Side-chain replacements in an antibody Fv modelled against a PqqD family protein

A glutamate projected from a helix of the target, a PqqD family protein from Bacillales, placing a negative charge about one turn from a proline and a phenylalanine. Beside this helix ran a strand whose backbone was available for hydrogen bonding. Together they formed most of the site for a designed antibody Fv. All structures and changes in binding described here were predicted by computation, and none was observed in an experiment.

Target sequence: MSQTQTRLLIRNEHVESEMIGNEWILLNMKEHVATKLNELGGYIWSIIPEYGHMEGIIEKIAEEYDIDRHTAEQDVKPFIEELLGSGLLTYAG

Starting Fv: VH: EVQLVQSGAEVKKPGASVKVSCKASGYTFTDYLMHWVRQAPGQGLEWIGYISPFTGMITYRRKFQGRVTMTADTSTSTVYMELSSLRSEDTAVYYCARGSESSKSRGDLDYWGQGTLVTVSS VL: DVQVTQSPSSLSASVGDRVTITCRSSQSLDDDDGISLLSWYLHKPGKAPQLLIYEASNRASGVPDRFSGSGSGTDFTLTISSLQPEDFATYYCQQPYSLPFTFGQGTKVEIK

Predicted complex (target, then binder):
């Protein structure tokens, strides 16, 4: 858990993403499906390259939405875990 | 006891939209994916996609890109699927179905709604 | 996309008969742990489909033991050991292995 929270997160190289309006559409180039993220999910997706890991993403969300870290963690952690579970996101190394 | 109860039958004209609801009870709504599957007359079952009620993230067949959306209301334990720009080929019975947590796959559908007939005709 | 194809498309049988339906996948459905991700459903018109078998051979909750599943890789079988009146229905295999999830064309089991 804590070790994985400090590991670098990277977007799967076979996933193309496009913002249409305020929504992100993720296309898996290996599978014939699309994934749509809500506004919060899209923001999290957009900052992954800059903030790199679970803890950094949580801190950025807490700051951006002016909420405490525990609340931000409750919002961010399940979303990242779902992206990992669906193969849209992977850990480096 | 797990139950999925869907809204009633709809008749629509080509080009319209339809919104089908699925109210869940008997389990922790946010712990399970909700899938949508349809069956056109004389045809087999076609998976449309799923929503995570916890995150709001949806995944769906690319053929529906631009025409399908799904939402979840955790306060009422209800999932909605909306299909727009309807064509006669969209005439089908639409089912919601819960993804199992007891299997290794997120695509095993252990409980199903009763189905909603959507008829698209001129 | 992974395709699954059922055989036969229909069959006629009597109460008490042993019934066998096959499902073939266009690629292996075995995961890294050797679990075969293939499911079977029963569907009667006007009713909700019912999950019978998951992971090739596991009966879902409440499913009678006359239903059994077997197979691995690309070849799978559903067996009904002694057909009952309530078993006359259409049966579907489904691969939940990879997106998009897909169903077989169905096998209609009719009373002889």
């Amino acid at each position: 858990m804590s070790q994985t929270q400090t590991r670098l997160l990277i977007r799967n190289e076979h996933v193309e993403s496009e913002m249409i309006g305020n929504e992100w559409i993720l296309l898996n180039m290996k599978e014939h499906v699309a994934t749509k993220l809500n506004e919060l999910g899209g923001y999290i997706w957009s900052i992954i390259p800059e903030y790199g890991h679970m803890e950094g993403i949580i801190e950025k969300i807490a700051e951006e939405y002016d909420i405490d870290r525990h609340t931000a963690e409750q919002d961010v952690k399940p979303f990242i875990e779902e992206l990992l579970g669906s193969g849209l996101l992977t850990y480096a190394g | 006891e797990v139950q999925l109860v869907q809204s009633g039958a709809e008749v629509k004209k080509p080009g319209a939209s339809v919104k089908v609801s699925c109210k869940a009870s008997g389990y922790t709504f946010t712990d399970y994916l909700m899938h949508w599957v349809r069956q056109a007359p004389g045809q087999g079952l076609e998976w449309i996609g799923y929503i995570s009620p916890f995150t709001g993230m949806i995944t769906y067949r690319r053929k529906f890109q631009g025409r399908v959306t799904m939402t979840a209301d955790t306060s009422t334990s209800t999932v909605y699927m909306e299909l727009s720009s309807l064509r006669s080929e969209d005439t089908a019975v639409y089912y919601c179905a819960r993804g199992s947590e007891s299997s290794k796959s997120r695509g095993d559908l252990d409980y199903w709604g009763q189905g909603t007939l959507v008829t698209v005709s001129s | 996309d992974v395709q699954v194809t059922q055989s036969p498309s229909s069959l006629s049988a009597s109460v008490g008969d042993r019934v066998t339906i096959t499902c073939r996948s266009s690629q292996s459905l075995d995961d890294d742990d050797g679990i075969s991700l293939l499911s079977w459903y029963l569907h009667k018109p006007g009713k909700a489909p019912q999950l019978l078998i998951y992971e090739a051979s596991n009966r879902a909750s409440g499913v009678p033991d006359r239903f059994s599943g077997s197979g691995s890789g690309t070849d799978f079988t559903l067996t009904i050991s002694s057909l009952q009146p309530e078993d006359f229905a259409t049966y579907y295999c489904q691969q939940p292995y990879s997106l998009p999830f897909t169903f077989g064309q169905g096998t209609k089991v009719e009373i002889k």

Residues were numbered sequentially along each chain, with antibody residues marked VH or VL. In the starting complex, the target's glutamate, Glu82, accepted a hydrogen bond from VH Ser52, formed a salt bridge with VH Arg106 and touched VH Thr55 and VH Met57. Nearby, VH Phe54 rested on target Pro78. Along the strand, VH Ile58, Tyr60 and Arg62 paired their backbones with those of target Lys36, Ala34 and His32, respectively. Each mutant was compared with the parent, meaning the best design up to that point.

The replacement VH E101R, in CDR-H3, made predicted binding stronger. VH Glu101 had made no steady contact with the target, whereas the arginine lay against target Pro78 and Glu82, hydrogen-bonding to the backbone of the former and forming a salt bridge with the latter. VH Arg106 gave up its own bridge to Glu82 and, with VH Ser103, settled against target Gly85, while VH Thr69 lost a hydrogen bond to target Lys36. The gain could have come from the new contacts or simply from removing an acid near an acidic helix. This mutant became the parent.

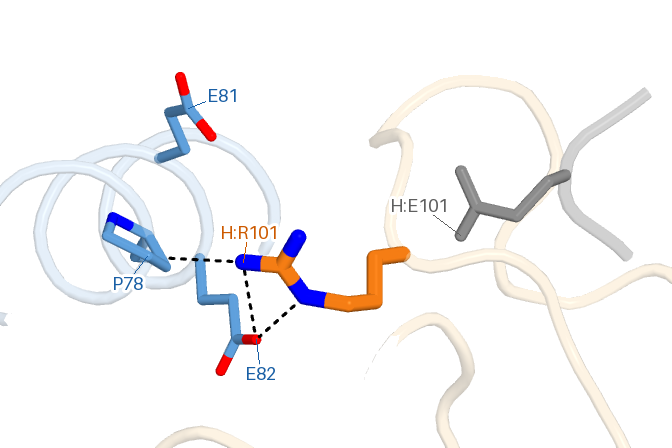
VH E101R with target Pro78, Glu81 and Glu82, the old binder laid onto the new pose, showing the old side chain in gray, the new one in orange and target residues in blue. In every panel, a dashed line is a polar contact in that particular model; the text goes by what most predictions agree on, which may be fewer bonds.

With VH S103R, predicted binding was essentially unchanged. The serine had touched target Gly85, and the longer arginine reached Leu84 as well. Meanwhile VH Met57 lost contact with target Phe79, and VH Arg101 lost its hydrogen bond to the backbone of target Pro78. Gains and losses may have cancelled, and the serine was kept.

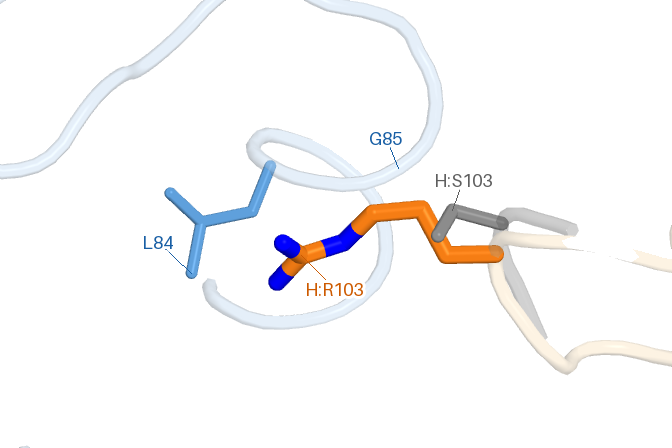
VH S103R beside target Leu84 and Gly85.

The CDR-H2 mutant VH T55S was superior by the score. Both threonine and serine hydrogen-bonded to target Glu82, made a backbone hydrogen bond to Asn38 and touched Phe79. Without the methyl group, close packing against target Pro78 and Glu82 was lost, but neighbouring VH Phe54 gained contact with target Asp75 and Phe79. VH Met57 drew away from target Phe79 and Leu83, and VL Leu99 from target Ser86. The smaller residue probably let the loop sit more comfortably against the helix while preserving its polar bonds. The replacement was carried forward.

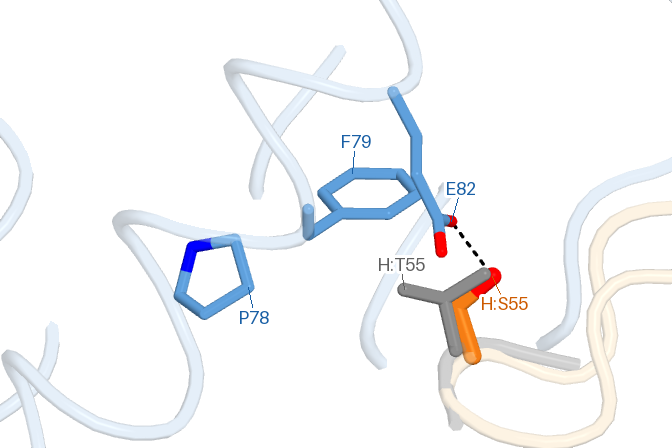
VH T55S with target Pro78, Phe79 and Glu82.

The modelled interaction became stronger with VH G56D. The glycine had only grazed target Lys36, and the aspartate made similarly marginal contact with Lys36 and Asn38. Attraction to the lysine or a less flexible loop might have contributed, but the contacts did not explain the gain. The aspartate joined the parent.

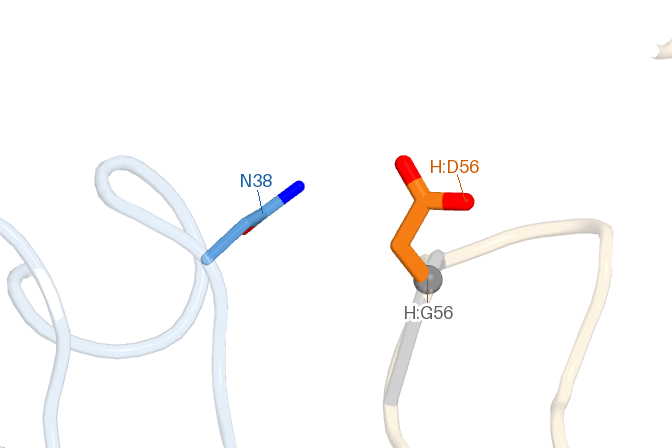
VH G56D near target Asn38.

VH I58E left predicted binding about where it was. The glutamate kept the isoleucine's backbone pairing and packing with target Lys36 and added a salt bridge to it. Such a bridge may repay little more than the cost of taking water from its charges, and the backbone bond was available to either residue. The parent retained isoleucine.

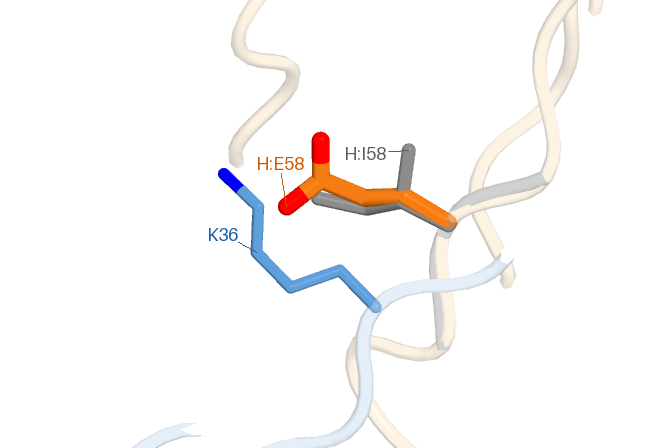
VH I58E alongside target Lys36.

In CDR-H3, VH R106P was level with the parent by the score. The arginine had lain against target Gly85 and hydrogen-bonded to its backbone, while proline scarcely reached it. VH Arg101 gained contact with target Pro78. Either this compensated or the lost bond was worth little, and the proline was not adopted.

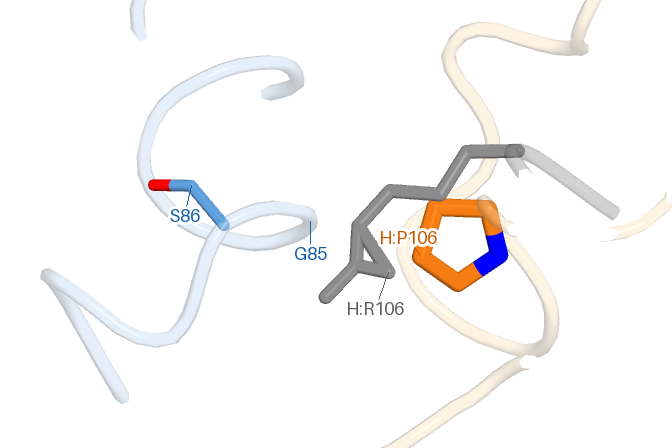
VH R106P with target Gly85 and Ser86.

The CDR-L3 replacement VL L99Y had no appreciable effect on the modelled interaction. Like leucine, tyrosine rested against target Glu31 and Val33, and it added a backbone hydrogen bond to Glu31. Adjacent VL Pro100, however, lost contact with target Val33. The larger ring appeared to trade one interaction for another, and leucine stayed.

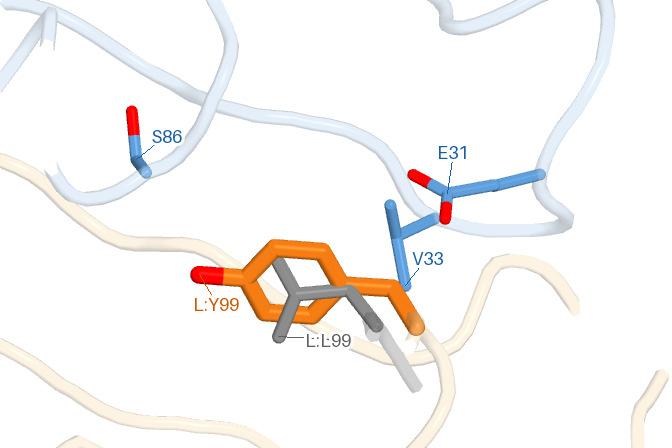
VL L99Y with target Glu31, Val33 and Ser86.

Predicted binding was weaker for VH S52H. Histidine preserved the serine's hydrogen bond to target Glu82 and pressed more closely against that residue. Around it, VH Arg101 lost its salt bridge to Glu82, VH Phe54 left target Phe79, and VH Arg106 lost its bond to target Gly85. New hydrogen bonds from VH Thr69 to target Lys36 and from VL Leu99 to target Glu31 did not make up the difference. The ring probably crowded the groups around the glutamate, and the mutant was set aside.

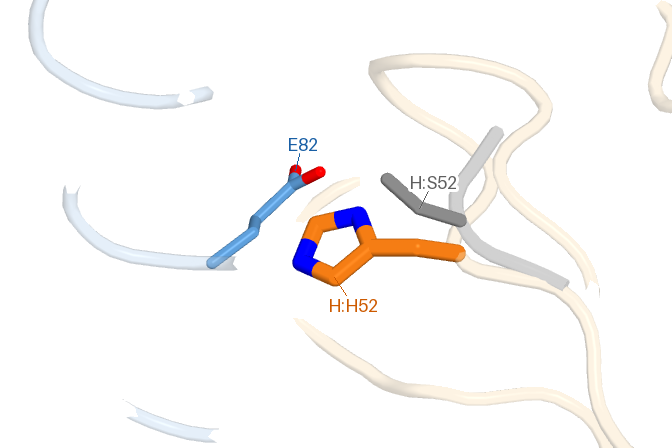
VH S52H next to target Glu82.

VH S55N was inferior to the parent by the score. Asparagine reproduced the serine's hydrogen bonds to target Asn38 and Glu82 and its contact with Phe79. The differences lay with its neighbours, as VH Phe54 lost target Phe79 while VH Met57 gained target Leu83. Like threonine, the amide seemed too bulky to let the adjacent ring seat fully, so serine remained.

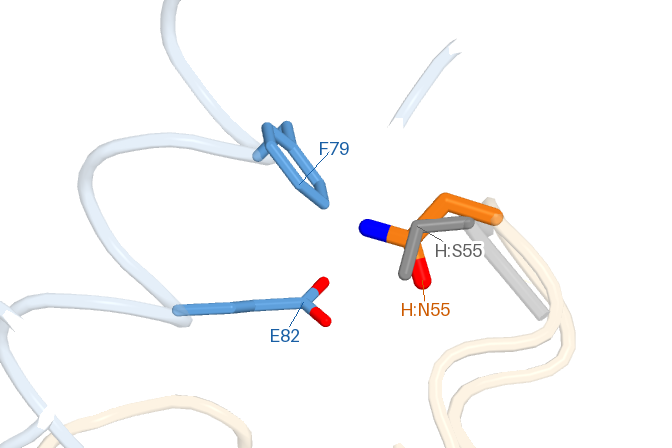
VH S55N with target Phe79 and Glu82.

The CDR-H1 mutant VH L33Y roughly matched the parent in predicted binding. Leucine had no persistent contact with the target, whereas tyrosine reached Glu82. VH Met57 lost its own contact with that glutamate, VH Arg106 stopped packing against target Gly85, and VH Thr69 gained a hydrogen bond to target Lys36. Exchanging one neighbour of the glutamate for another apparently offered nothing, and the parent stood.

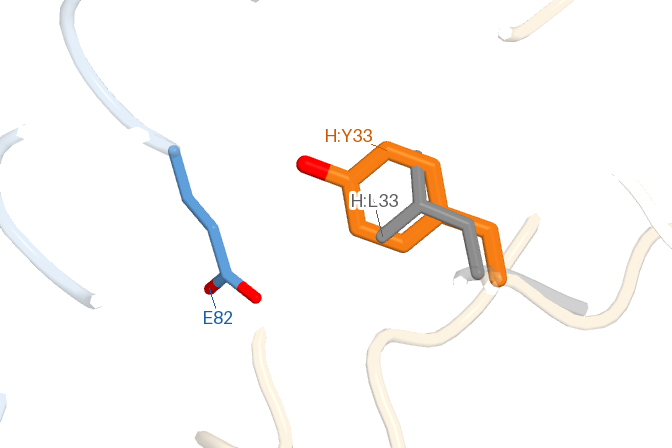
VH L33Y near target Glu82.

The modelled interaction held steady with VH R106S. Serine gave up both the packing and the hydrogen bond that arginine had made at target Gly85, and nothing took their place. This suggested, more directly than the proline had, that those contacts were dispensable. The replacement was not taken forward.

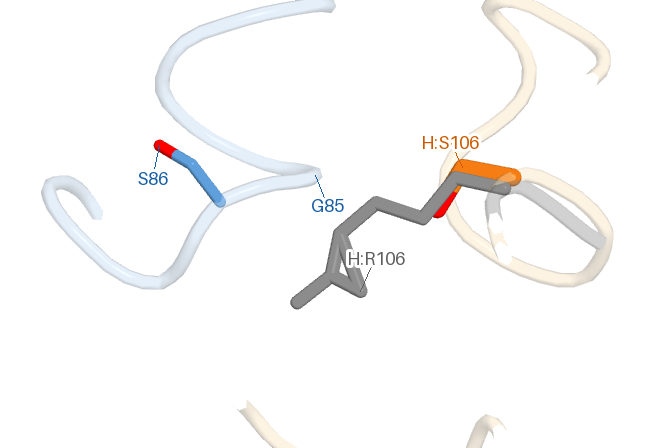
VH R106S with target Gly85 and Ser86.

VH R106Y was neither superior nor inferior by the score. Tyrosine lacked the arginine's hydrogen bond to the backbone of target Gly85 but lay across both Gly85 and Ser86. Charged, cyclic, small and aromatic residues had thus fared alike, as might be expected at the rim of an interface. Arginine was kept.

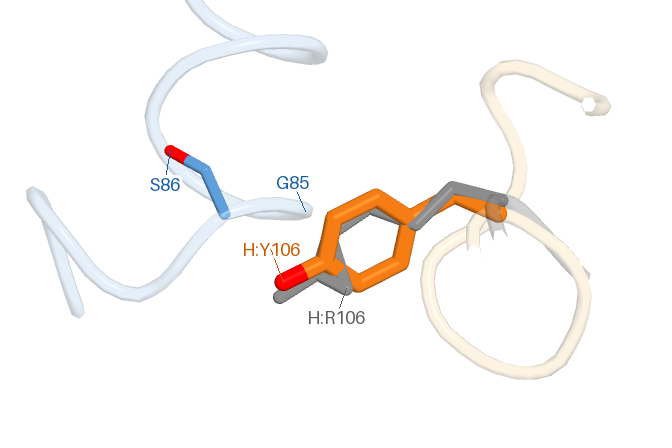
VH R106Y beside target Gly85 and Ser86.

VH T59M made little difference to predicted binding. Methionine maintained the threonine's contact with target Val33 but had no hydroxyl for the hydrogen bond to target Thr35. That bond may have been worth little more than the bonds either hydroxyl could make with water. The parent was unchanged.

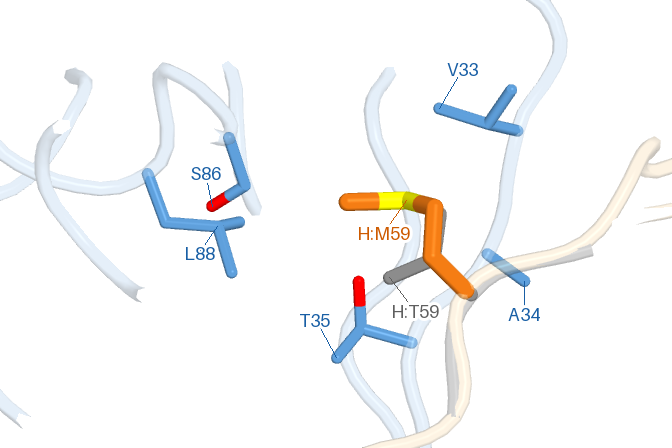
VH T59M among target Val33, Ala34, Thr35, Ser86 and Leu88.

With VH F54G, the modelled interaction became weaker. The phenyl ring had covered target Asp75, Pro78 and Phe79, and glycine made no lasting contact. VH Ser52 and VH Ser55 also lost their hydrogen bonds to target Glu82, and the latter its backbone bond to target Asn38. Scattered gains, including a bond from VH Arg62 to the backbone of target Glu31, did not compensate. The ring probably both buried helix surface and held the loop in place, and it was retained.

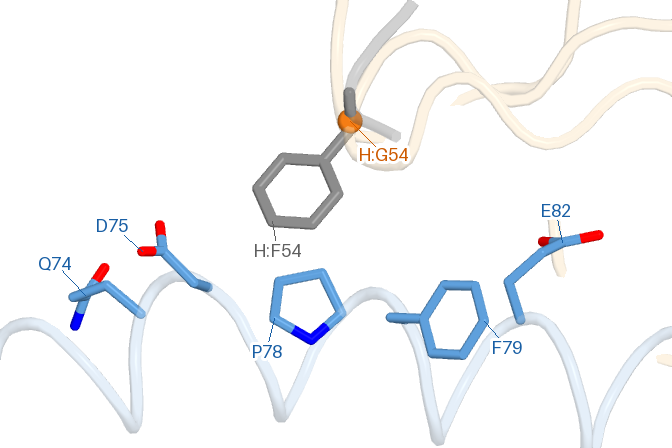
VH F54G with target Gln74, Asp75, Pro78, Phe79 and Glu82.

VH S55W made predicted binding far weaker. Tryptophan kept the backbone bond to target Asn38 and spread over Leu40, Asp75 and Phe79, but the serine's hydrogen bond to target Glu82 disappeared, as did that of VH Ser52. VH Phe54 lost target Asp75 and Phe79. Although VH Arg106 regained its salt bridge to Glu82 and VH Met57 reached target Leu83, the indole seemed to have displaced its aromatic neighbour and disrupted the polar network. It was discarded.

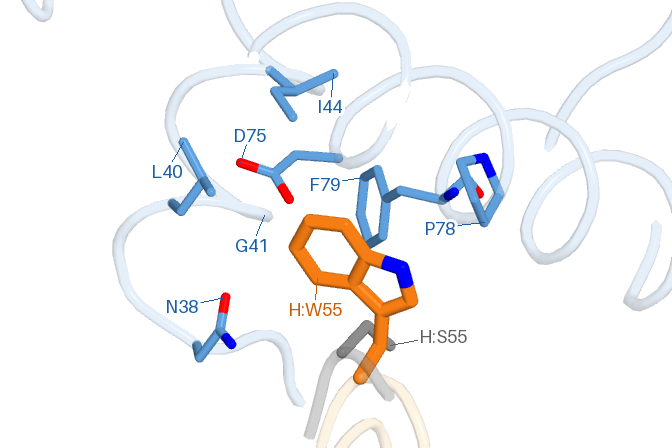
VH S55W among target Asn38, Leu40, Gly41, Ile44, Asp75, Pro78 and Phe79.

The mutant VH R101S was comparable to the parent by the score. Serine made no steady target contact, so the salt bridge to target Glu82 was lost, while VH Thr69 gained a hydrogen bond to target Lys36. The earlier benefit of VH E101R may therefore have owed more to removing the glutamate than to installing arginine, although the two comparisons involved different parents. Arginine stayed in place.

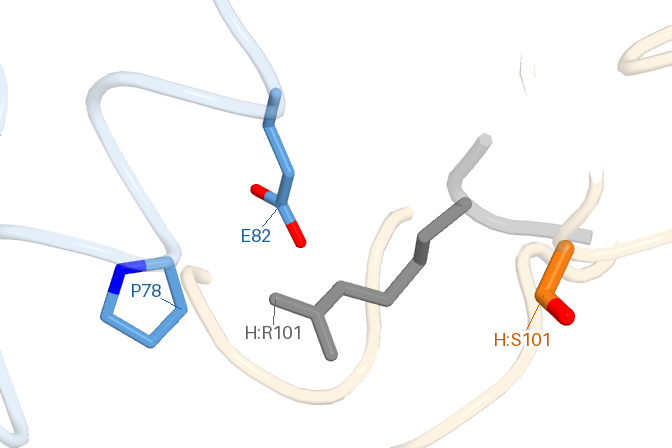
VH R101S with target Pro78 and Glu82.

VH S55G was far inferior by the score. Glycine lost the serine's hydrogen bond to target Glu82 and its contact with Phe79, and only brushed Asn38, whose backbone now paired with VH Asp56. As with tryptophan, VH Met57 gained target Leu83, VH Ser52 lost its bond to target Glu82, and VH Phe54 left target Asp75 and Phe79. Small size alone was evidently insufficient, and the hydroxyl probably helped organize the loop. Serine was retained.

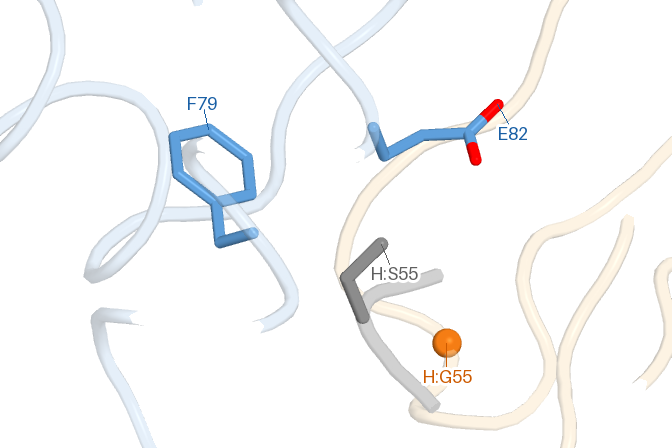
VH S55G beside target Phe79 and Glu82.

Predicted binding was much the same after VH D108A. Neither aspartate nor alanine at this CDR-H3 position made a steady contact with the target. Any benefit from removing negative charge thus appeared to depend on its location, and the alanine was not adopted.

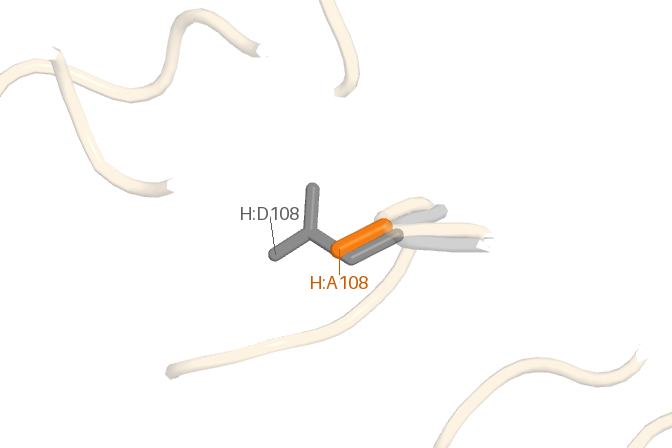
VH D108A, with no target residue close enough to be drawn.

The best design overall was VH E101R + T55S + G56D, with VL unchanged. It was far superior to the starting Fv by the score, and its interface was predicted with confidence.

Final Fv: VH: EVQLVQSGAEVKKPGASVKVSCKASGYTFTDYLMHWVRQAPGQGLEWIGYISPFSDMITYRRKFQGRVTMTADTSTSTVYMELSSLRSEDTAVYYCARGSRSSKSRGDLDYWGQGTLVTVSS VL: DVQVTQSPSSLSASVGDRVTITCRSSQSLDDDDGISLLSWYLHKPGKAPQLLIYEASNRASGVPDRFSGSGSGTDFTLTISSLQPEDFATYYCQQPYSLPFTFGQGTKVEIK

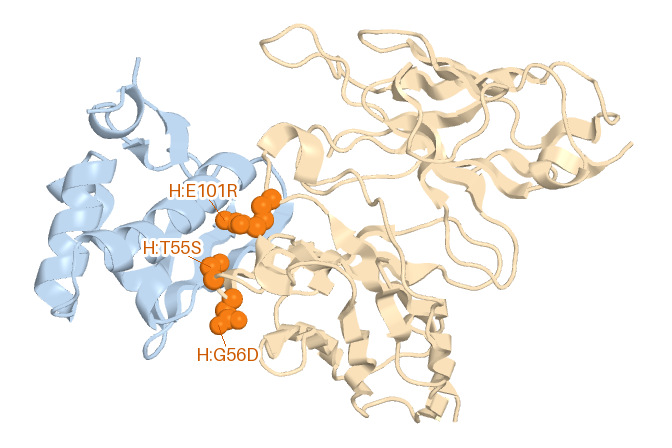
The whole final complex, with the target in pale blue, the binder in pale orange and the side chains that differ from the start as orange spheres.

The predictions favored a binder whose CDR-H2 fitted closely around target Glu82 and the adjoining helix surface. This called for small hydrogen-bond donors, supplied by VH Ser52 and VH Ser55, and an aromatic ring at VH 54 to cover target Asp75, Pro78 and Phe79. Aspartate was preferred to glycine at VH 56, for uncertain reasons. At VH 101, arginine was preferred to glutamate, but serine served about as well as arginine.

The rest of the modelled interface rested on backbone pairing of VH Ile58, Tyr60 and Arg62 with the target strand, on VH Met57 lying between strand and helix, and on a largely nonpolar cluster of VH Trp47, VH Thr59, VL Leu99 and VL Pro100 around target Val33. Extra contacts along the strand or near target Gly85 brought no clear predicted gain. The choices to avoid, by these predictions, were an acid at VH 101, added bulk at VH 52 or 55, and glycine in place of the ring at VH 54 or the serine at VH 55.